# Mutations in a minibinder against a DUF1491 domain-containing protein

The target is a DUF1491 domain-containing protein from Hyphomicrobiales.

Target sequence: MRLKAGIWVSAYLRRCAVEGAYATLRRRGAEEAGAIFVVIDCLDGRQALFGPAPQSEISDDGIDRLWTRMHAEDWLDGLAVSTRLQREMAFDPDIWIVDVEDRAGRNFLDLAPGA

Starting minibinder sequence: SNLNNYFIIIKYEIDGKIKYAVVFFFKNEDGEWKSDIIKIDEDGDEIDEELTDEEYEKVYNKGLALLKKAIQ

Backbone model:
């Protein structure tokens, strides 16, 4: 049995709430295996976009997902993030989009090396 | 590798019935492990039911043992 994307998203929203970050589901994707994108909004014009990274190793025991920053810059403005997400949705209409509002810019993700 | 988020699917038995749950372990800013549990059916879909104390103990203890192996 594999962890469904919808379960991961549900758990992530709850984790963000525990940490005091406000997270909402912008777009529902395919329940089983839709790719998940996370937008971090610092609420001061800075945003960051994280998307799925190639998994180098996935154990049966717990490792599920790694993320990579989808841009070379540390931060993007909201237009740049929106433009990139429009391209991702056009390429794959089954993606999930989660928005996280956190003034410190915390992402609560496990990042792939070199991201 | 020391990740901050672990999802562990647990198969367990209550009164001869096979049940499933996901244990989500995460490390907070203080470095403390926290957990949450989501009941799922055999197809991996969420079940909106609370765990009994017996179920929680079984699922949490099994999940914790697997977490310790994963972070070794």
């Amino acid at each position: 049995m594999r962890l469904k994307a919808g379960i991961w998203v549900s758990a992530y929203l709850r984790r963000c709430a525990v940490e005091g970050a406000y997270a909402t589901l912008r777009r529902r994707g395919a329940e089983e295996a839709g790719a998940i994108f996370v937008v971090i909004d610092c609420l001061d014009g800075r945003q960051a976009l994280f998307g799925p990274a190639p998994q180098s190793e996935i154990s049966d025991d717990g490792i599920d997902r790694l993320w990579t920053r989808m841009h070379a810059e540390d931060w993007l403005d909201g237009l740049a993030v929106s433009t990139r997400l429009q391209r991702e949705m056009a390429f794959d209409p089954d993606i999930w989009i989660v928005d996280v509002e956190d003034r410190a810019g915390r992402n609560f993700l496990d990042l792939a090396p070199g991201a | 590798s020391n990740l901050n988020n672990y999802f562990i699917i647990i198969k367990y038995e209550i009164d001869g019935k096979i049940k499933y749950a996901v244990v989500f372990f995460f490390k907070n800013e203080d470095g403390e492990w926290k957990s949450d549990i989501i009941k799922i059916d055999e197809d991996g879909d969420e079940i909106d039911e609370e765990l009994t104390d017996e179920e929680y103990e079984k699922v949490y203890n099994k999940g914790l043992a697997l977490l310790k192996k994963a972070i070794q």

All structures and binding outcomes described here are computed rather than measured.

## 1. Mutant D41→T

Binder D41, in the third strand, only grazes target M1. As a result of D41→T, predicted affinity decreases sharply, and the starting design is retained. The mutant cannot be placed reliably on the target. So faint an original contact does not explain the loss, although the aspartate may help shape the binder where the strand turns into a loop.

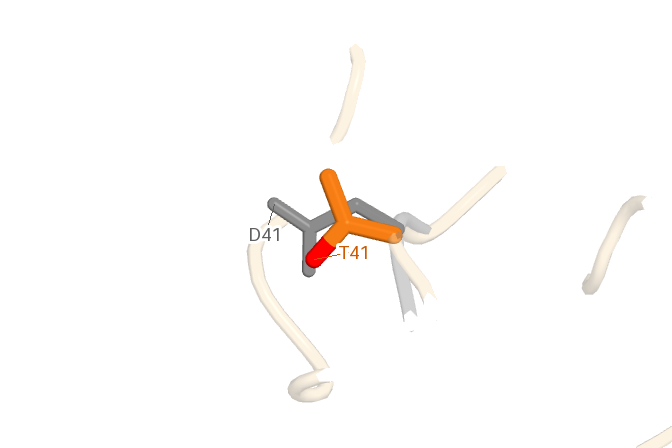
D41→T laid onto the earlier design's pose, with the old side chain gray and the new one orange; target residues, blue in the close-ups, are too distant to be drawn here. These views use one predicted model apiece and draw its polar contacts as dashes; the discussion ignores those that don't recur across predictions.

## 2. Mutant I8→V

Binder I8 lies in the first strand, in marginal contact with target G62. Computed against the starting design, I8→V is strongly negative for binding and is dropped. No dependable binding arrangement emerges. Valine is just one methylene smaller, and the interface offers no explanation; the isoleucine may be needed for the binder's internal packing.

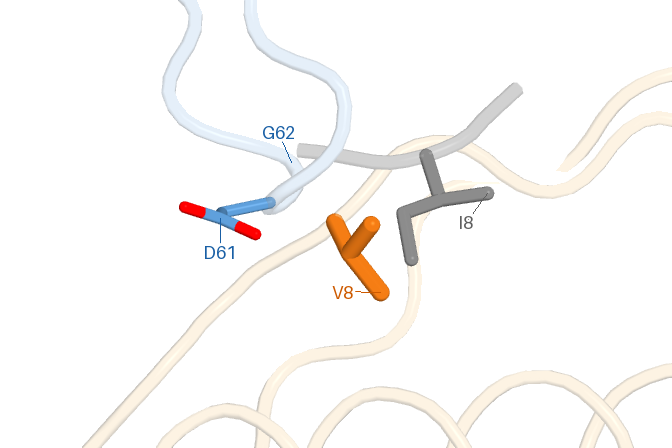
Close-up of I8→V with target D61 and G62.

## 3. Mutant L3→R

Binder L3, in the N-terminal loop, rests against target I63 and D110. For the L3→R mutant, binding is predicted to improve, and it becomes the best design so far. The arginine forms a salt bridge with target D64 and lies against L66 and D110. It probably suits this mixed surface because its aliphatic stem can cover nonpolar atoms while its positive tip complements the acids.

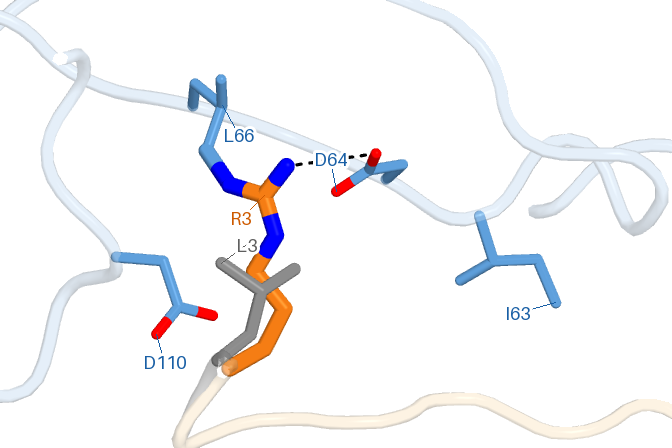
Close-up of L3→R with target I63, D64, L66 and D110.

## 4. Mutant N4→K

Binder N4, next along the loop, hydrogen-bonds to target D110 through its backbone. In summary, N4→K is predicted to be a neutral change, and it is not kept. The lysine retains that bond and adds one to the backbone of target L109, while binder E29 gains packing against target R106. A bond made by a long, flexible side chain may barely repay the cost of ordering it.

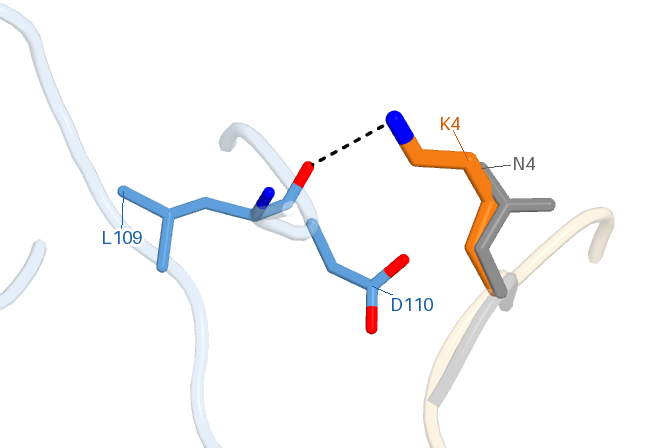
Close-up of N4→K with target L109 and D110.

## 5. Mutant N4→T/E42→K

Binder N4 has its backbone bond to target D110, and binder E42, in a later loop, brushes target M1. N4→T/E42→K improves predicted binding, and both mutations join L3→R in the best design so far. T4 keeps the backbone bond and adds a side-chain hydrogen bond to D110, whereas K42 remains peripheral. A short hydroxyl side chain securing the loop is a plausible cause, but the charge reversal at position 42 could also contribute.

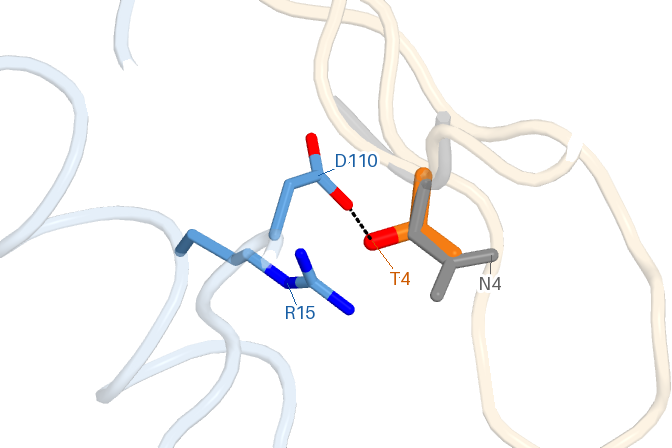
Close-up of N4→T with target R15 and D110.

## 6. Mutant Y6→D

Binder Y6, in the first strand, leans on target I63. As a result of Y6→D, predicted affinity falls steeply, and the tyrosine stays. The modelled complex is too uncertain to assign contacts. Aspartate is a poor strand former, and replacing a large ring with a charge near target D61 and D64 may both destabilize the strand and repel the target.

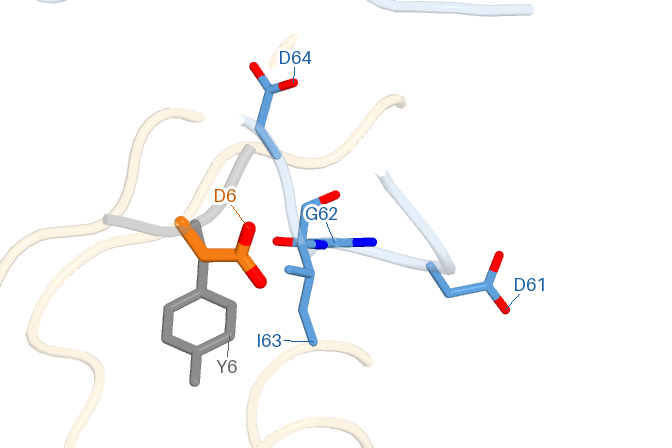
Y6→D laid onto the earlier design's pose, with target D61, G62, I63 and D64.

## 7. Mutant F24→R/G44→Y

Binder F24, in the second strand, sits against A11 and R15 on a target helix, while the binder's loop residue G44 skims target M1, K4 and I7. Computed against the best design so far, F24→R/G44→Y is strongly negative for binding and is discarded. The mutant finds no convincing position on the target. Arginine could be repelled by target R15, or tyrosine could crowd a turn that needs glycine; the two effects cannot be separated.

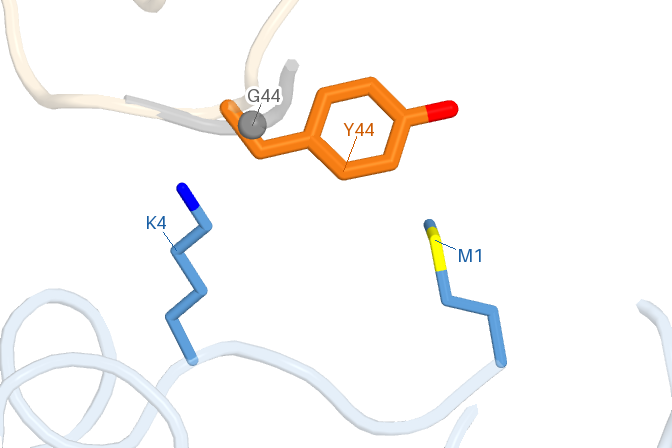
Close-up of G44→Y with target M1 and K4.

## 8. Mutant Y6→W/F26→W

Binder Y6 contacts target I63, and binder F26, in the second strand, covers target R15 and V18. For the Y6→W/F26→W mutant, predicted binding persists essentially unchanged, so neither mutation is adopted.

W6 has no persistent target contact, while W26 keeps the old partners and also touches and hydrogen-bonds to target E19. Binder K34 gains a salt bridge to E19, binder I9 meets target R2, and binder F24 shifts from target R15 to R14. Binder K27 loses its backbone bond to R15. Gains and losses may cancel, and the I63 contact at position 6 appears dispensable in this combination.

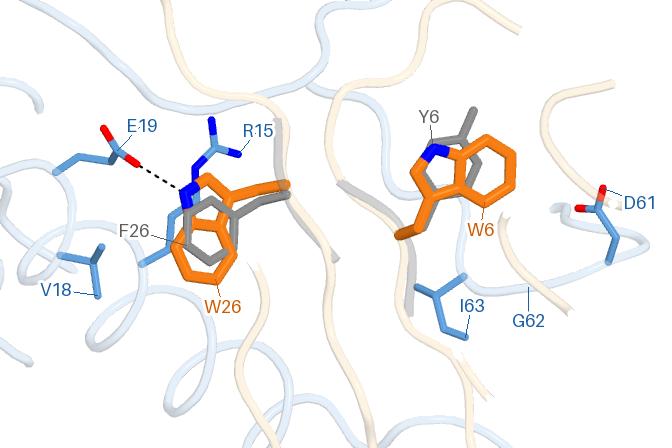
Close-up of Y6→W/F26→W with target R15, V18, E19, D61, G62 and I63.

## 9. Mutant N2→T/E29→D

Binder N2 lightly touches target D110, and binder E29, in a loop, lies against target R106 and forms a salt bridge with it. The predicted net effect of N2→T/E29→D is neutral, and the pair is left out. T2 makes no lasting contact. D29 keeps the salt bridge but approaches the like-charged target E19, and binder I38 loses contact with target R14. Either acid seems able to serve R106.

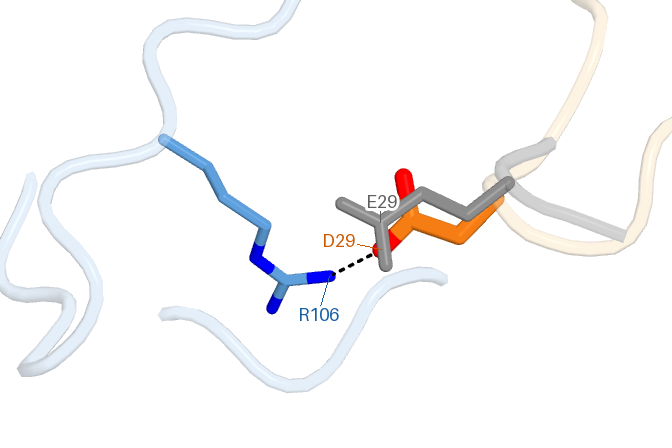
Close-up of E29→D with target R106.

## 10. Mutant D41→F

Binder D41 again starts with only a glancing contact to target M1. D41→F greatly weakens predicted binding and is rejected. As with threonine, the mutant has no trustworthy placement. That both a small polar residue and a large aromatic one fare badly suggests a need for the aspartate itself, perhaps within the binder's turn, since its target contact does not account for the result.

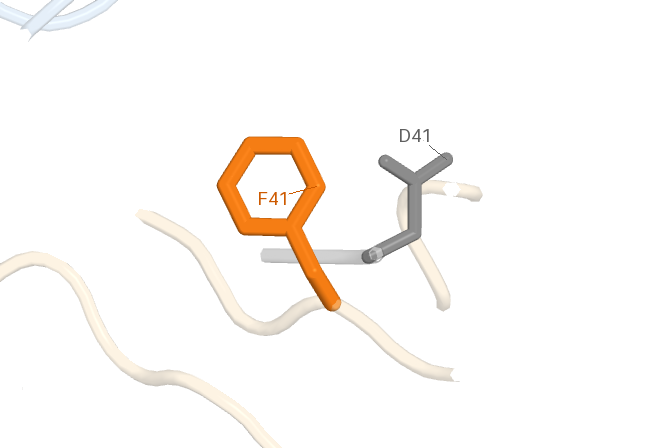
D41→F laid onto the earlier design's pose, with no target residue near enough to be drawn.

## 11. Mutant E46→D

Binder E46, in the loop after the third strand, touches target I7. With E46→D, predicted affinity holds, and the glutamate is retained. The aspartate still reaches I7, though it sits near the negative charge of target E31. Keeping both the charge and the contact probably makes the shortening tolerable.

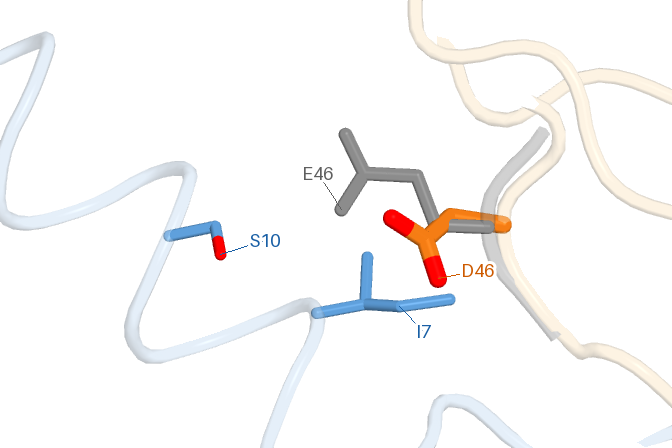
Close-up of E46→D with target I7 and S10.

## 12. Mutant D43→S

Binder D43, in the same loop, hydrogen-bonds to target K4 through its backbone. Computed against the best design so far, D43→S is flat for binding and is not carried forward. Serine makes the same bond, which likely explains why removing the charge matters little.

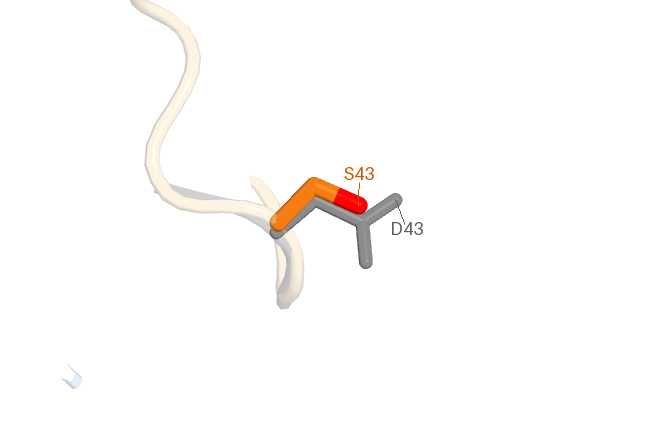
Close-up of D43→S, with no target residue near enough to be drawn.

## 13. Mutant Y6→K/V22→L

Binder Y6 rests on target I63, and binder V22, in the second strand, on target L3. For the Y6→K/V22→L mutant, binding is predicted to deteriorate markedly, and both mutations are dropped.

K6 forms salt bridges with target D64 and D110, L22 still meets target L3, and binder I9 now touches it too. However, binder R3 no longer lies against D110, and binder T4 loses its backbone and side-chain bonds to it. The lysine may displace the N-terminal loop from D110, so that new salt bridges come at the expense of a better arrangement. The larger leucine could also be responsible.

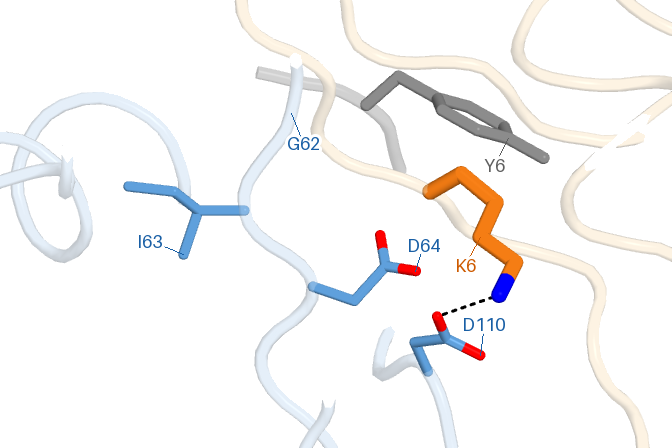
Close-up of Y6→K with target G62, I63, D64 and D110.

## 14. Mutant I37→M

Binder I37, in the third strand, has slight contact with target R14. In summary, I37→M is neutral in the prediction, and it is not retained. M37 makes a backbone hydrogen bond to R14. Binder I9 and I38 gain contacts with target R2 and S10, respectively, and binder F24 moves from target R15 to R14. This looks like a small resettling of the sheet without net benefit.

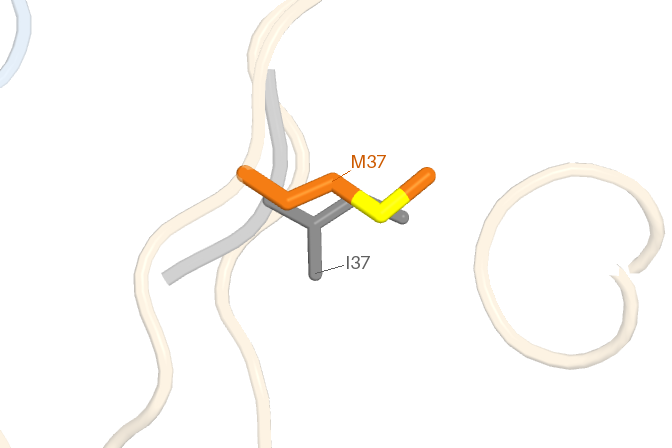
Close-up of I37→M, with no target residue near enough to be drawn.

## 15. Mutant D43→E

Binder D43 contributes its backbone hydrogen bond to target K4. D43→E has no appreciable effect on predicted binding, and the aspartate stays. Glutamate preserves the bond, as serine does, supporting the inference that the main chain does the work here.

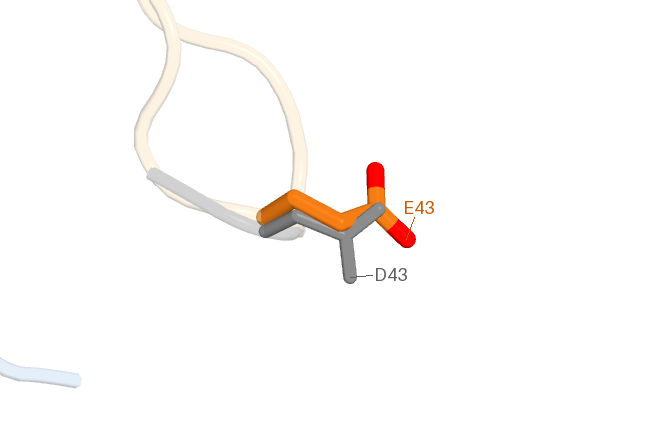
Close-up of D43→E, with no target residue near enough to be drawn.

## 16. Mutant F26→Q/E46→N

Binder F26 covers target R15 and V18, and binder E46 touches target I7. As a result of F26→Q/E46→N, predicted affinity decreases substantially, and the mutant is set aside.

Q26 touches and hydrogen-bonds to target R15 and E19 but leaves V18, while N46 stays against I7. Binder N5 loses its bond to the backbone of target F108, binder K27 its backbone bond to R15, and binder E29 its salt bridge with target R106. Polar contacts may be a poor substitute for a ring covering V18, which tryptophan preserves. Loss of the charge at position 46 may also matter.

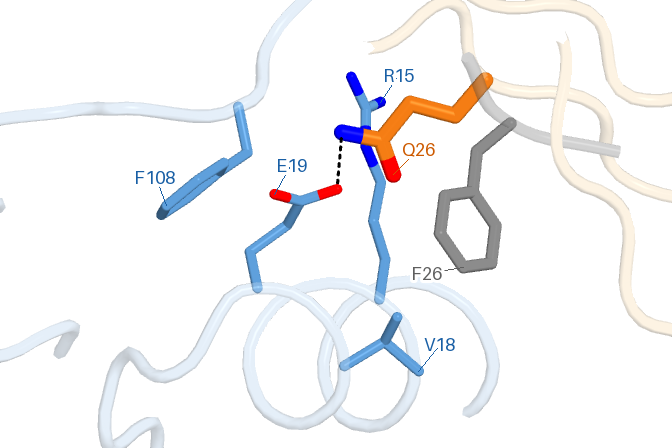
Close-up of F26→Q with target R15, V18, E19 and F108.

## 17. Mutant F24→H

Binder F24 lies against target A11 and R15. Computed against the best design so far, F24→H is positive for binding and is kept. Histidine retains both partners, while binder I9, V22 and I38 gain contacts with target R2, I7 and S10, respectively. The smaller ring may let the sheet sit closer to the helix. Unlike the arginine tried here, histidine is compact and mostly uncharged at neutral pH, which should suit a place beside R15.

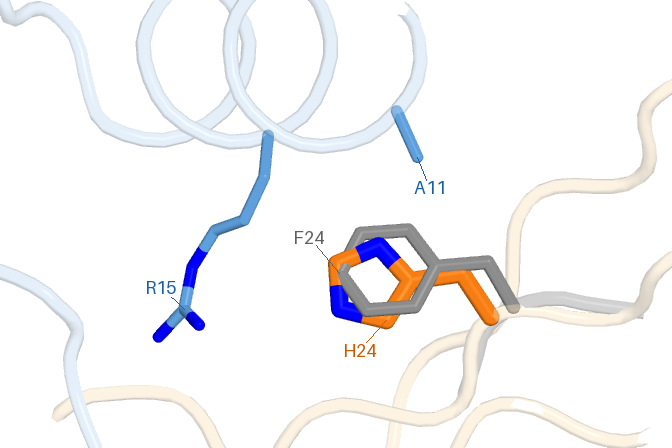
Close-up of F24→H with target A11 and R15.

## The final design and what the target favors

The best design overall carries L3→R/N4→T/F24→H/E42→K. It is predicted to bind far better than the starting design, with a confidently modelled interface.

Final sequence: SNRTNYFIIIKYEIDGKIKYAVVHFFKNEDGEWKSDIIKIDKDGDEIDEELTDEEYEKVYNKGLALLKKAIQ

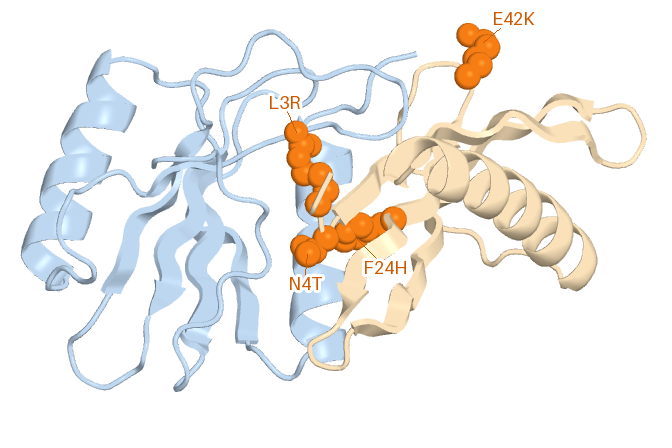
The final complex, with the target pale blue, the binder pale orange and the side chains that differ from the start as orange spheres.

The predictions favor an N-terminal binder segment held against target D110. Arginine suits position 3, where it lies against L66 and D110, although its salt bridge to D64 is not seen in the final model. Threonine at position 4, introduced together with K42, bonds to D110 through both side chain and backbone. Binder N5 links target R15, F108 and D110.

The center of the interface appears to want rings and nonpolar side chains. Binder F7 meets target L3, W8 and A11, and binder I9, Y20, V22, I38 and I40 cover the target's N-terminus and the adjoining helix. Histidine is preferred to phenylalanine at position 24, and an aromatic residue at position 26 covers target R15 and V18. Around the rim, binder acids pair with target bases: E29 with R106, D36 and E46 with R14, and D45 with K4. Aspartate appears acceptable at positions 29 and 46, and position 43 tolerates serine or glutamate.

The predictions argue against replacing binder I8 or D41, despite their minimal target contact, and against aspartate at position 6. They also disfavor Y6→K/V22→L, F24→R/G44→Y and F26→Q/E46→N, each judged only as a pair. New salt bridges or hydrogen bonds are not expected to help when they come at the cost of the existing hold on target D110 or the cover over V18.